Interviewer: The target is low molecular weight phosphotyrosine protein phosphatase from Diptera.

Target sequence: MKILFVCIGNSCRSPMAEAVLKDALAREQLDWTVDSAAIATWNVGRSPEPRCLAVLRENGLDSDHVGRQIREEDFRQFDYIFGMDEGNIRDLRELAPEDCSARIELLGDYRMKELDKIIFDPYFETGIHGFRRCYDQIVICCRNFIQQKRSG

Starting minibinder sequence: RRRRRRRPVRPKIRVLRQAMRDHGFSFVLDYEFVDGDDDFVVTVTEPSDDPDFWDMLRYFLRTLREELRPIV

Predicted complex (target, then binder):
């Protein structure tokens, strides 16, 4: 399977999700392709935001991802394209070509029922707490996504 | 007269200014609350010619306004 995580800037949430899913796949010995991309151009060529990297590292992970914008061919090459919030989903559906074969879904649809389905942009929060909250949400969603696909 | 508890906007505006500065933009942003509601008007002085400037600023302002609205 080929999985693409998308957020507005490819700086905070989507590179975090990429790193989390890569680690989970390695632990499950699954040979899936994982990448991340942005709707906007703002962080093209940049490393993930420092608080994103800090949260990954405190959990034994890291990322060497270089920010990139989503391309038309991504909609044909990936099996799943995950948005983090409703704005991402709207933008993805507007960008998708008519021959889009990828499933465009909210990553939070794989949450535990009682939890919020939206992974809010943590950038505007002071400190690291918002990034840790995103990390916890992403871990749960990635784990549940893998479990759902393996049980089939 | 108390309309309702106002969500803090000053810390959010500070983060917005920092985010724009981190992307190399130097500009002046002023804001005023409108009529005591949780809305505000923004005035931008010396905006950048870079197309990303307005795109980023509009996204950040929209996000900030959504955080001020009551949840349905």
């Amino acid at each position: 399977m080929k999985i693409l995580f998308v957020c507005i800037g490819n700086s905070c949430r989507s590179p975090m999700a990429e790193a989390v899913l890569k680690d989970a796949l390695a632990r499950e010995q699954l040979d899936w392709t994982v990448d991340s991309a942005a709707i906007a151009t703002w962080n093209v060529g940049r490393s993930p935001e420092p608080r994103c990297l800090a949260v990954l590292r405190e959990n034994g992970l890291d990322s060497d991802h270089v920010g990139r914008q989503i391309r038309e061919e991504d909609f044909r090459q990936f099996d799943y394209i995950f948005g983090m919030d409703e704005g991402n989903i709207r933008d993805l559906r507007e960008l998708a070509p008519e021959d889009c074969s990828a499933r465009i879904e909210l990553l939070g649809d794989y949450r535990m029922k009682e939890l919020d389905k939206i992974i809010f942009d943590p950038y505007f929060e002071t400190g690291i707490h918002g990034f840790r909250r995103c990390y916890d949400q992403i871990v749960i969603c990635c784990r549940n996504f893998i479990q759902q696909k393996r049980s089939g | 007269r108390r309309r309702r508890r106002r969500r803090p906007v000053r810390p959010k505006i500070r983060v917005l200014r920092q985010a724009m500065r981190d992307h190399g933009f130097s500009f002046v942003l002023d804001y005023e609350f409108v009529d005591g509601d949780d809305d505000f008007v923004v005035t931008v002085t010396e905006p950048s010619d870079d197309p990303d400037f307005w795109d980023m600023l509009r996204y950040f302002l929209r996000t900030l306004r959504e955080e001020l609205r009551p949840i349905v």

Designer: All structures and binding effects here are model predictions, so experiments could show something different.

Interviewer: We begin with Y59L, in the binder's second helix. What does it do?

Designer: The starting design has no reliable placement on the target, so I can't assign the tyrosine any partners. The mutation is predicted to be harmful. The leucine variant can't be placed either, leaving no contacts to explain the loss, and Y59 stays.

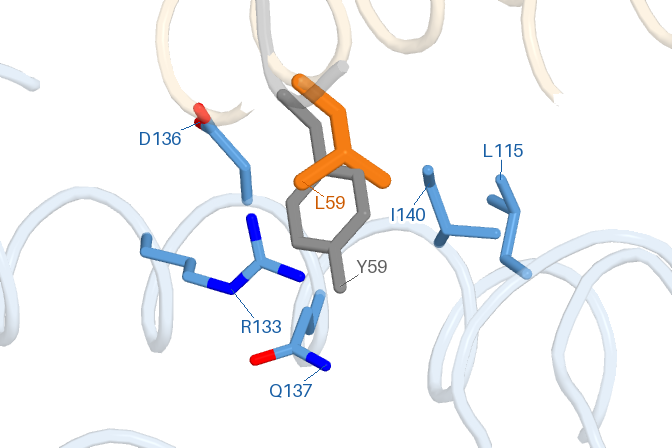
Y59L near target L115, R133, D136, Q137 and I140, with the old binder overlaid on the new pose, the old side chain gray, the new one orange and target residues blue. Throughout, dashed lines are the polar contacts of just the one model drawn; only those that persist from model to model count as bonds in the text.

Interviewer: What about V15Y/D55V?

Designer: V15 is in the binder's first helix and D55 in its second, both without dependable contacts. The pair is predicted to be deleterious and is dropped. The pose remains uncertain, and neither mutation can be blamed alone.

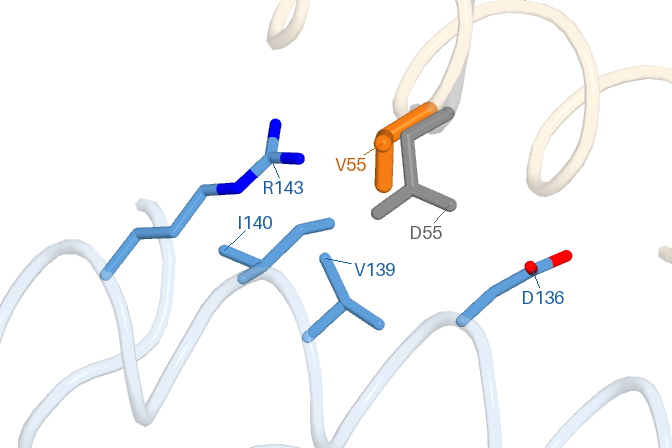
D55V near target D136, V139, I140 and R143, with the old binder overlaid on the new pose.

Interviewer: And A19H, in the first helix?

Designer: The alanine has no partners I can name, and replacing it is predicted to be neutral. With histidine there is still no settled pose, so the starting sequence remains the best design so far.

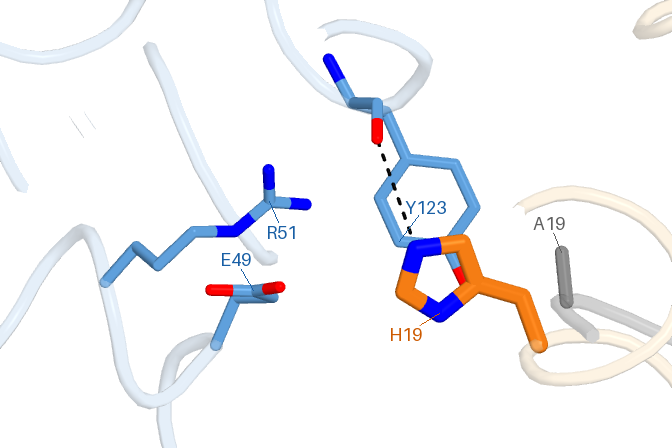
A19H with target E49, R51 and Y123.

Interviewer: How does P11E/L16F fare?

Designer: Both are first-helix positions with no assignable contacts beforehand. This round is predicted to be beneficial, and it becomes the best design so far. The binder now has a defined pose, with its F16 against target F124, while its E11 makes no lasting contact. Ring packing may help, as may removing a proline that constrains the helix, but the two effects aren't separated.

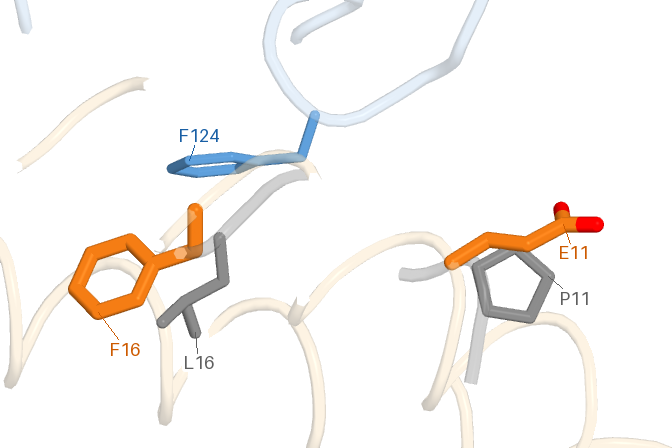
P11E/L16F with target F124.

Interviewer: Building on that, what happens with V15I/F16V?

Designer: Binder V15 rests against target F124 and T126, and binder F16 against that same F124. The prediction is strongly deleterious, so both residues stay. The variant has no reliable pose. Both replacements branch near the backbone, and together they may fit the target's ring poorly.

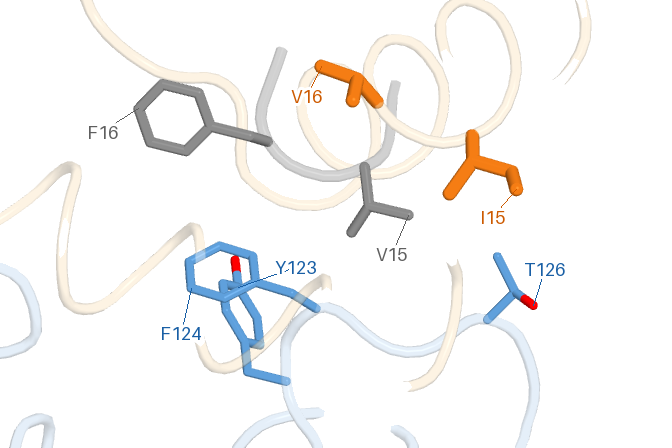
V15I/F16V overlaid on the earlier pose, with target Y123, F124 and T126.

Interviewer: What does Y59I do?

Designer: Binder Y59 nestles among target I8, W42, D121 and F124, and hydrogen-bonds to that aspartate. Isoleucine is predicted to be very harmful and is rejected. The placement becomes uncertain, probably because a short, branched side chain offers neither the ring's reach nor its hydroxyl.

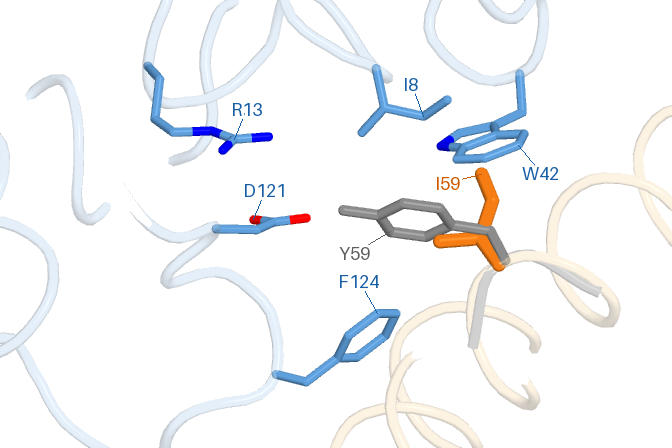
Y59I overlaid on the earlier pose, with target I8, R13, W42, D121 and F124.

Interviewer: How about H23F/E67N, one in each helix?

Designer: Binder H23 lies against target W42 and R46, with hydrogen bonds to target N43 and the W42 backbone. Binder E67 sits near the like-charged target E125. The combination is predicted to be harmful and isn't kept. On the binder, F23 touches the same three residues without the hydrogen bonds, and N67 has no consistent partner. Losing those bonds plausibly outweighs any relief of repulsion.

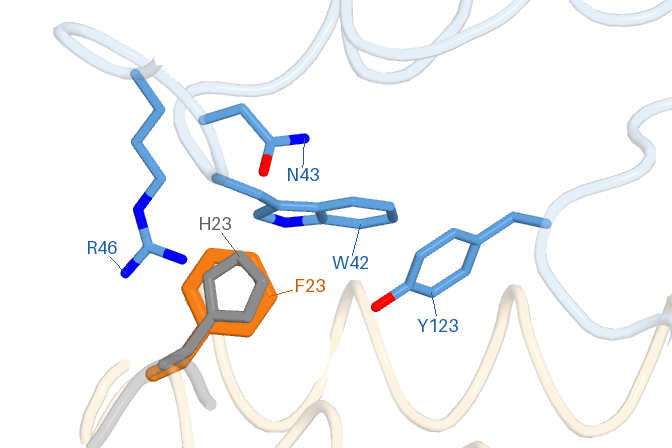
H23F with target W42, N43, R46 and Y123.

Interviewer: What is the prediction for D22I/F60R?

Designer: The binder's first-helix D22 only grazes target R46, while its second-helix F60 presses against target F124. A large deleterious effect is predicted, and the pair is discarded. No dependable pose remains. I suspect the cost of putting arginine's charge into an aromatic contact, although D22I could contribute.

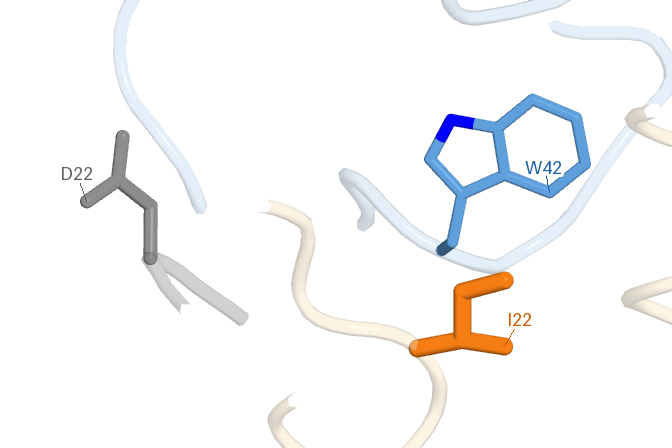
D22I overlaid on the earlier pose, with target W42.

Interviewer: And Y59F?

Designer: This removes only the hydroxyl that bonds to target D121. It is predicted to be harmful, so tyrosine stays. Phenylalanine still meets target I8, W42, D121 and F124, but cannot make the hydrogen bond. The loss is smaller than with isoleucine, suggesting that the ring and the hydroxyl each contribute.

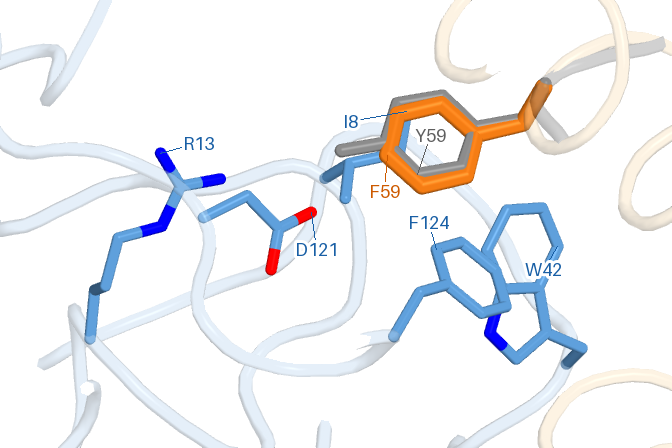
Y59F with target I8, R13, W42, D121 and F124.

Interviewer: What comes of D22E?

Designer: The aspartate just brushes target R46, and lengthening it is predicted to be harmless, with no gain. Glutamate makes the same faint contact, so the extra reach seems to add little at this edge of the interface. The binder keeps D22.

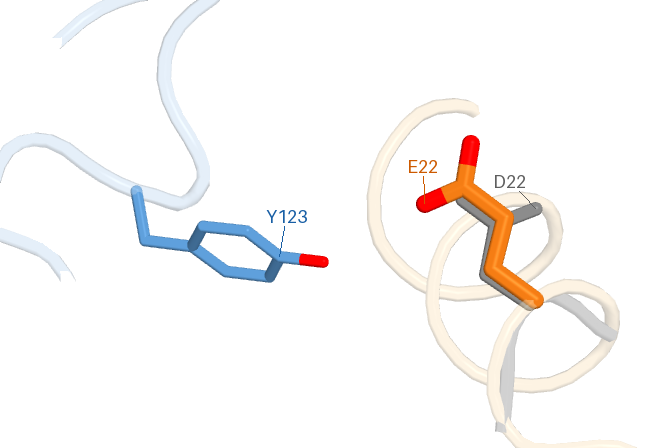
D22E with target Y123.

Interviewer: What about D55A?

Designer: Binder D55 leans on target W42. The predicted effect is neutral, and the mutation isn't carried forward. Alanine still touches that tryptophan, and binder T63 picks up a contact with target F124. The packing at binder position 55 apparently doesn't need a carboxylate.

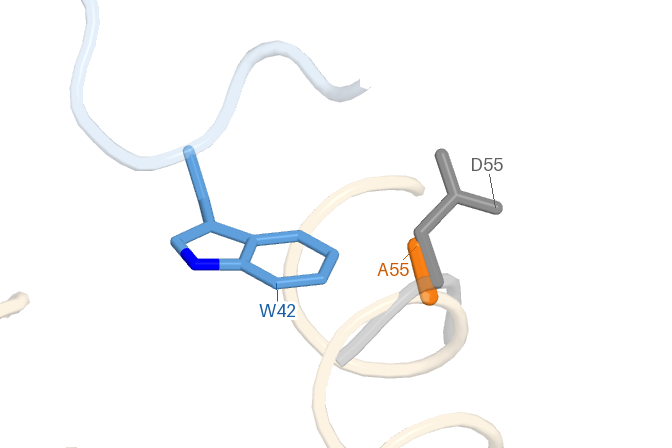
D55A with target W42.

Interviewer: How does K12L/Y59A/F60W compare?

Designer: The binder's first-helix K12 forms a salt bridge with target E125, its Y59 fills the site around target D121, and its F60 meets target F124. Together the mutations are predicted to be highly deleterious, and none is kept. The binder can no longer be placed reliably. Losing the tyrosine could be enough, so this says little about the other two.

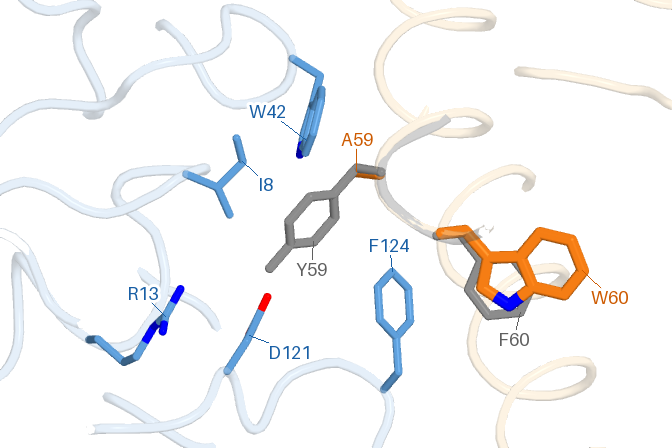
Y59A/F60W overlaid on the earlier pose, with target I8, R13, W42, D121 and F124.

Interviewer: What does Y59L do on the best design so far?

Designer: Here the tyrosine has defined partners in target I8, W42, D121 and F124. Leucine is predicted to be very harmful and is set aside. The pose becomes doubtful, as with isoleucine. Leucine suits helices well, so the likelier problem is the missing ring and hydroxyl.

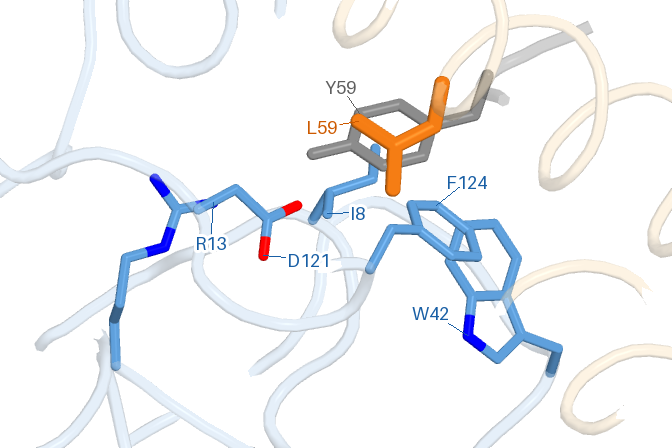
Y59L with target I8, R13, W42, D121 and F124.

Interviewer: And K12M?

Designer: The lysine pairs with target E125. Exchanging it for methionine is predicted to be neutral, so lysine remains. Methionine lies against target F124 instead, while binder V15 gains target Y123 and binder T63 gains target F124. The added packing may offset the lost salt bridge.

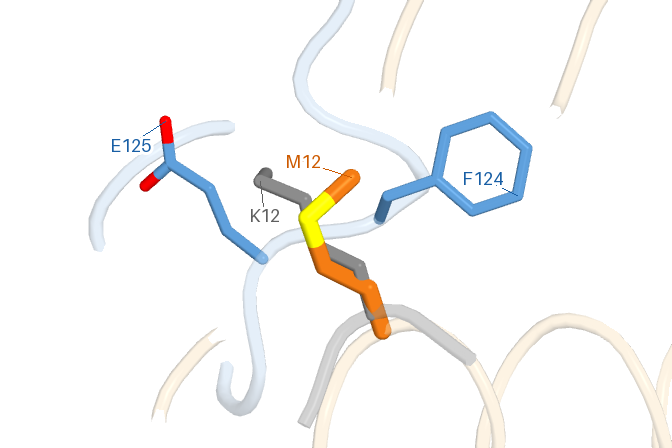
K12M with target F124 and E125.

Interviewer: What happens with M56V/Y59I/F60V, all in the second helix?

Designer: Binder M56 contacts target W42, binder F60 contacts target F124, and binder Y59 touches both, along with target I8 and D121. This round is predicted to be severely harmful and is dropped. No trustworthy pose emerges. Three smaller, beta-branched residues could weaken both the packing and the helix, though Y59I already causes a large loss alone.

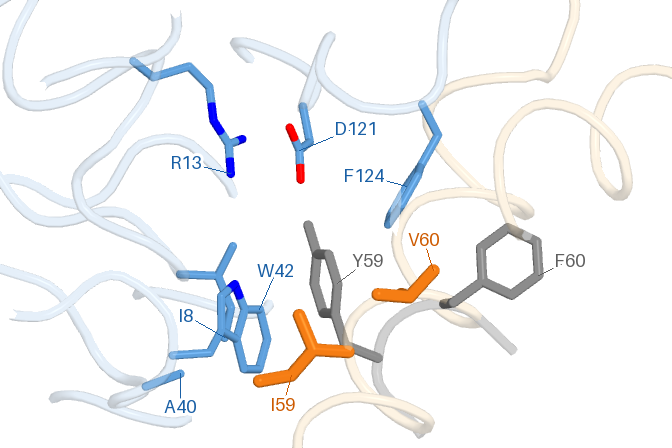
Y59I/F60V overlaid on the earlier pose, with target I8, R13, A40, W42, D121 and F124.

Interviewer: How does A19H fare in the present background?

Designer: The alanine now touches target Y123. Histidine is predicted to be helpful, and it joins the best design so far. It reaches target E49, Y123 and F124 and hydrogen-bonds to the Y123 backbone, while binder T63 gains contact with target F124. The same mutation is neutral in the starting design, so it probably pays only when the binder is already well seated.

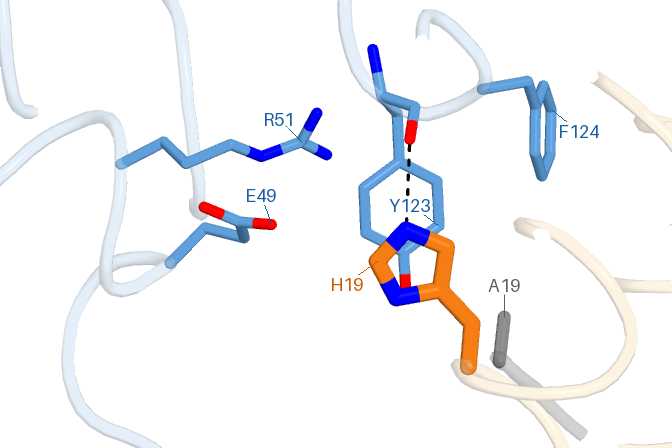
A19H with target E49, R51, Y123 and F124.

Interviewer: From there, what about E11Q/F16Y?

Designer: Binder E11 skims target T126, and binder F16 sits against target F124. The pair is predicted to be strongly deleterious and isn't retained. With the new pose uncertain, contacts can't explain why. The added hydroxyl might be awkward in a nonpolar contact, or the lost charge might matter near the start of the helix.

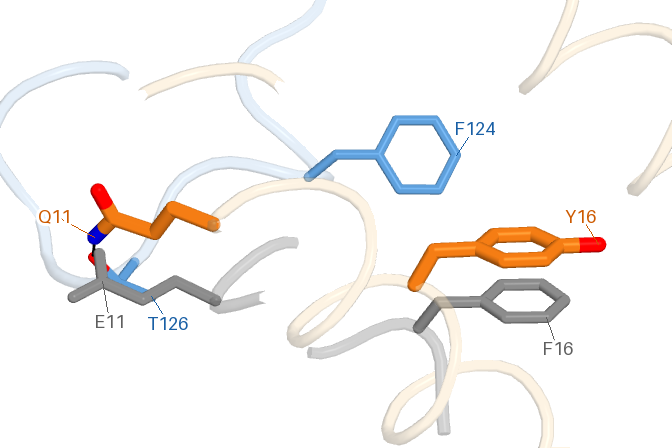
E11Q/F16Y with target F124 and T126.

Interviewer: What does F16L/F25W/P70E do?

Designer: Binder F16 contacts target F124, while the binder's loop residue F25 and second-helix P70 have no regular partners. A large beneficial effect is predicted, making this the best design so far. Binder L16 still meets target F124, binder W25 lightly touches target W42, and binder E70 has no stable contact.

Elsewhere, binder M56 gains target Y123, binder H23 stops packing against target W42, and binder T63 loses target F124. These shifts don't readily explain so large a gain. Replacing proline may steady the helix, but no mutation is isolated.

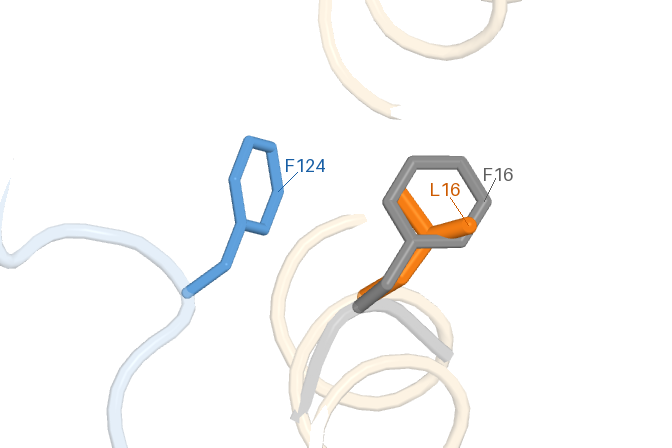
F16L with target F124.

Interviewer: And L16I/D52F/E67Y?

Designer: Binder L16 touches target F124. In the binder's second helix, D52 hydrogen-bonds to target T41 and rests against it and target W42, while E67 lies near target E125. The set is predicted to be very harmful and is rejected. The placement is no longer reliable. Phenylalanine cannot make the aspartate's hydrogen bond, and isoleucine may fit worse than leucine, but any of the three could be responsible.

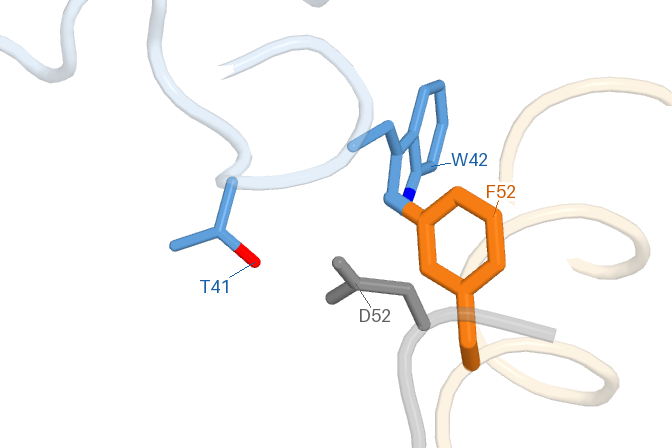
D52F with target T41 and W42.

Interviewer: Which design ranks best overall?

Designer: The one carrying P11E/A19H/F25W/P70E, with binder position 16 back at its original leucine. It is predicted to be far better than the start, with a confidently modelled interface.

Final sequence: RRRRRRRPVREKIRVLRQHMRDHGWSFVLDYEFVDGDDDFVVTVTEPSDDPDFWDMLRYFLRTLREELREIV

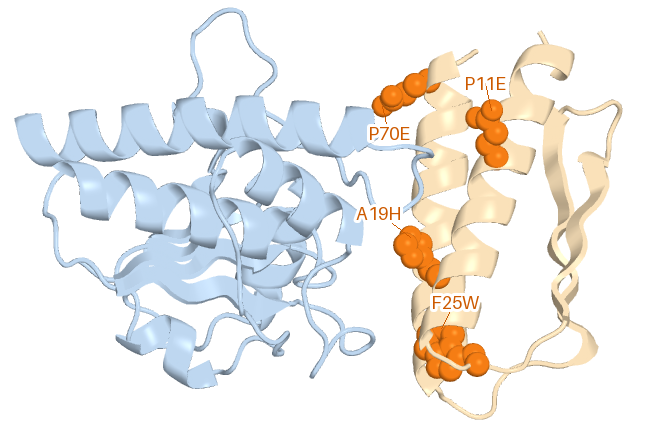
The whole final complex, with the target pale blue, the binder pale orange and side chains that differ from the start as orange spheres.

Interviewer: So what does this target want from a binder?

Designer: The predictions favor two helices covering the target's aromatic loop residues W42, Y123 and F124. The clearest requirement is tyrosine at binder position 59, with its ring against target I8, W42 and F124 and its hydroxyl bonded to target D121. Around it, the binder's nonpolar V15, L16 and F60 cover target F124, and its M56 meets target W42 and Y123. Phenylalanine also serves at binder position 16.

They also favor hydrogen bonds beside that packing: binder H19 to the target Y123 backbone, binder H23 to target N43 and the W42 backbone, and binder D52 to target T41. Of those three, only H19 is supported by a single mutation. There is more freedom at binder positions 12, 22 and 55, where K12M, D22E and D55A are predicted to be harmless.

The predictions argue against aliphatic replacements for binder Y59, or even removing its hydroxyl. Less certainly, because the mutations come in combinations, they disfavor valine, isoleucine or tyrosine at binder position 16, replacing binder F60, and trading the polar groups of binder H23 or D52 for phenylalanine.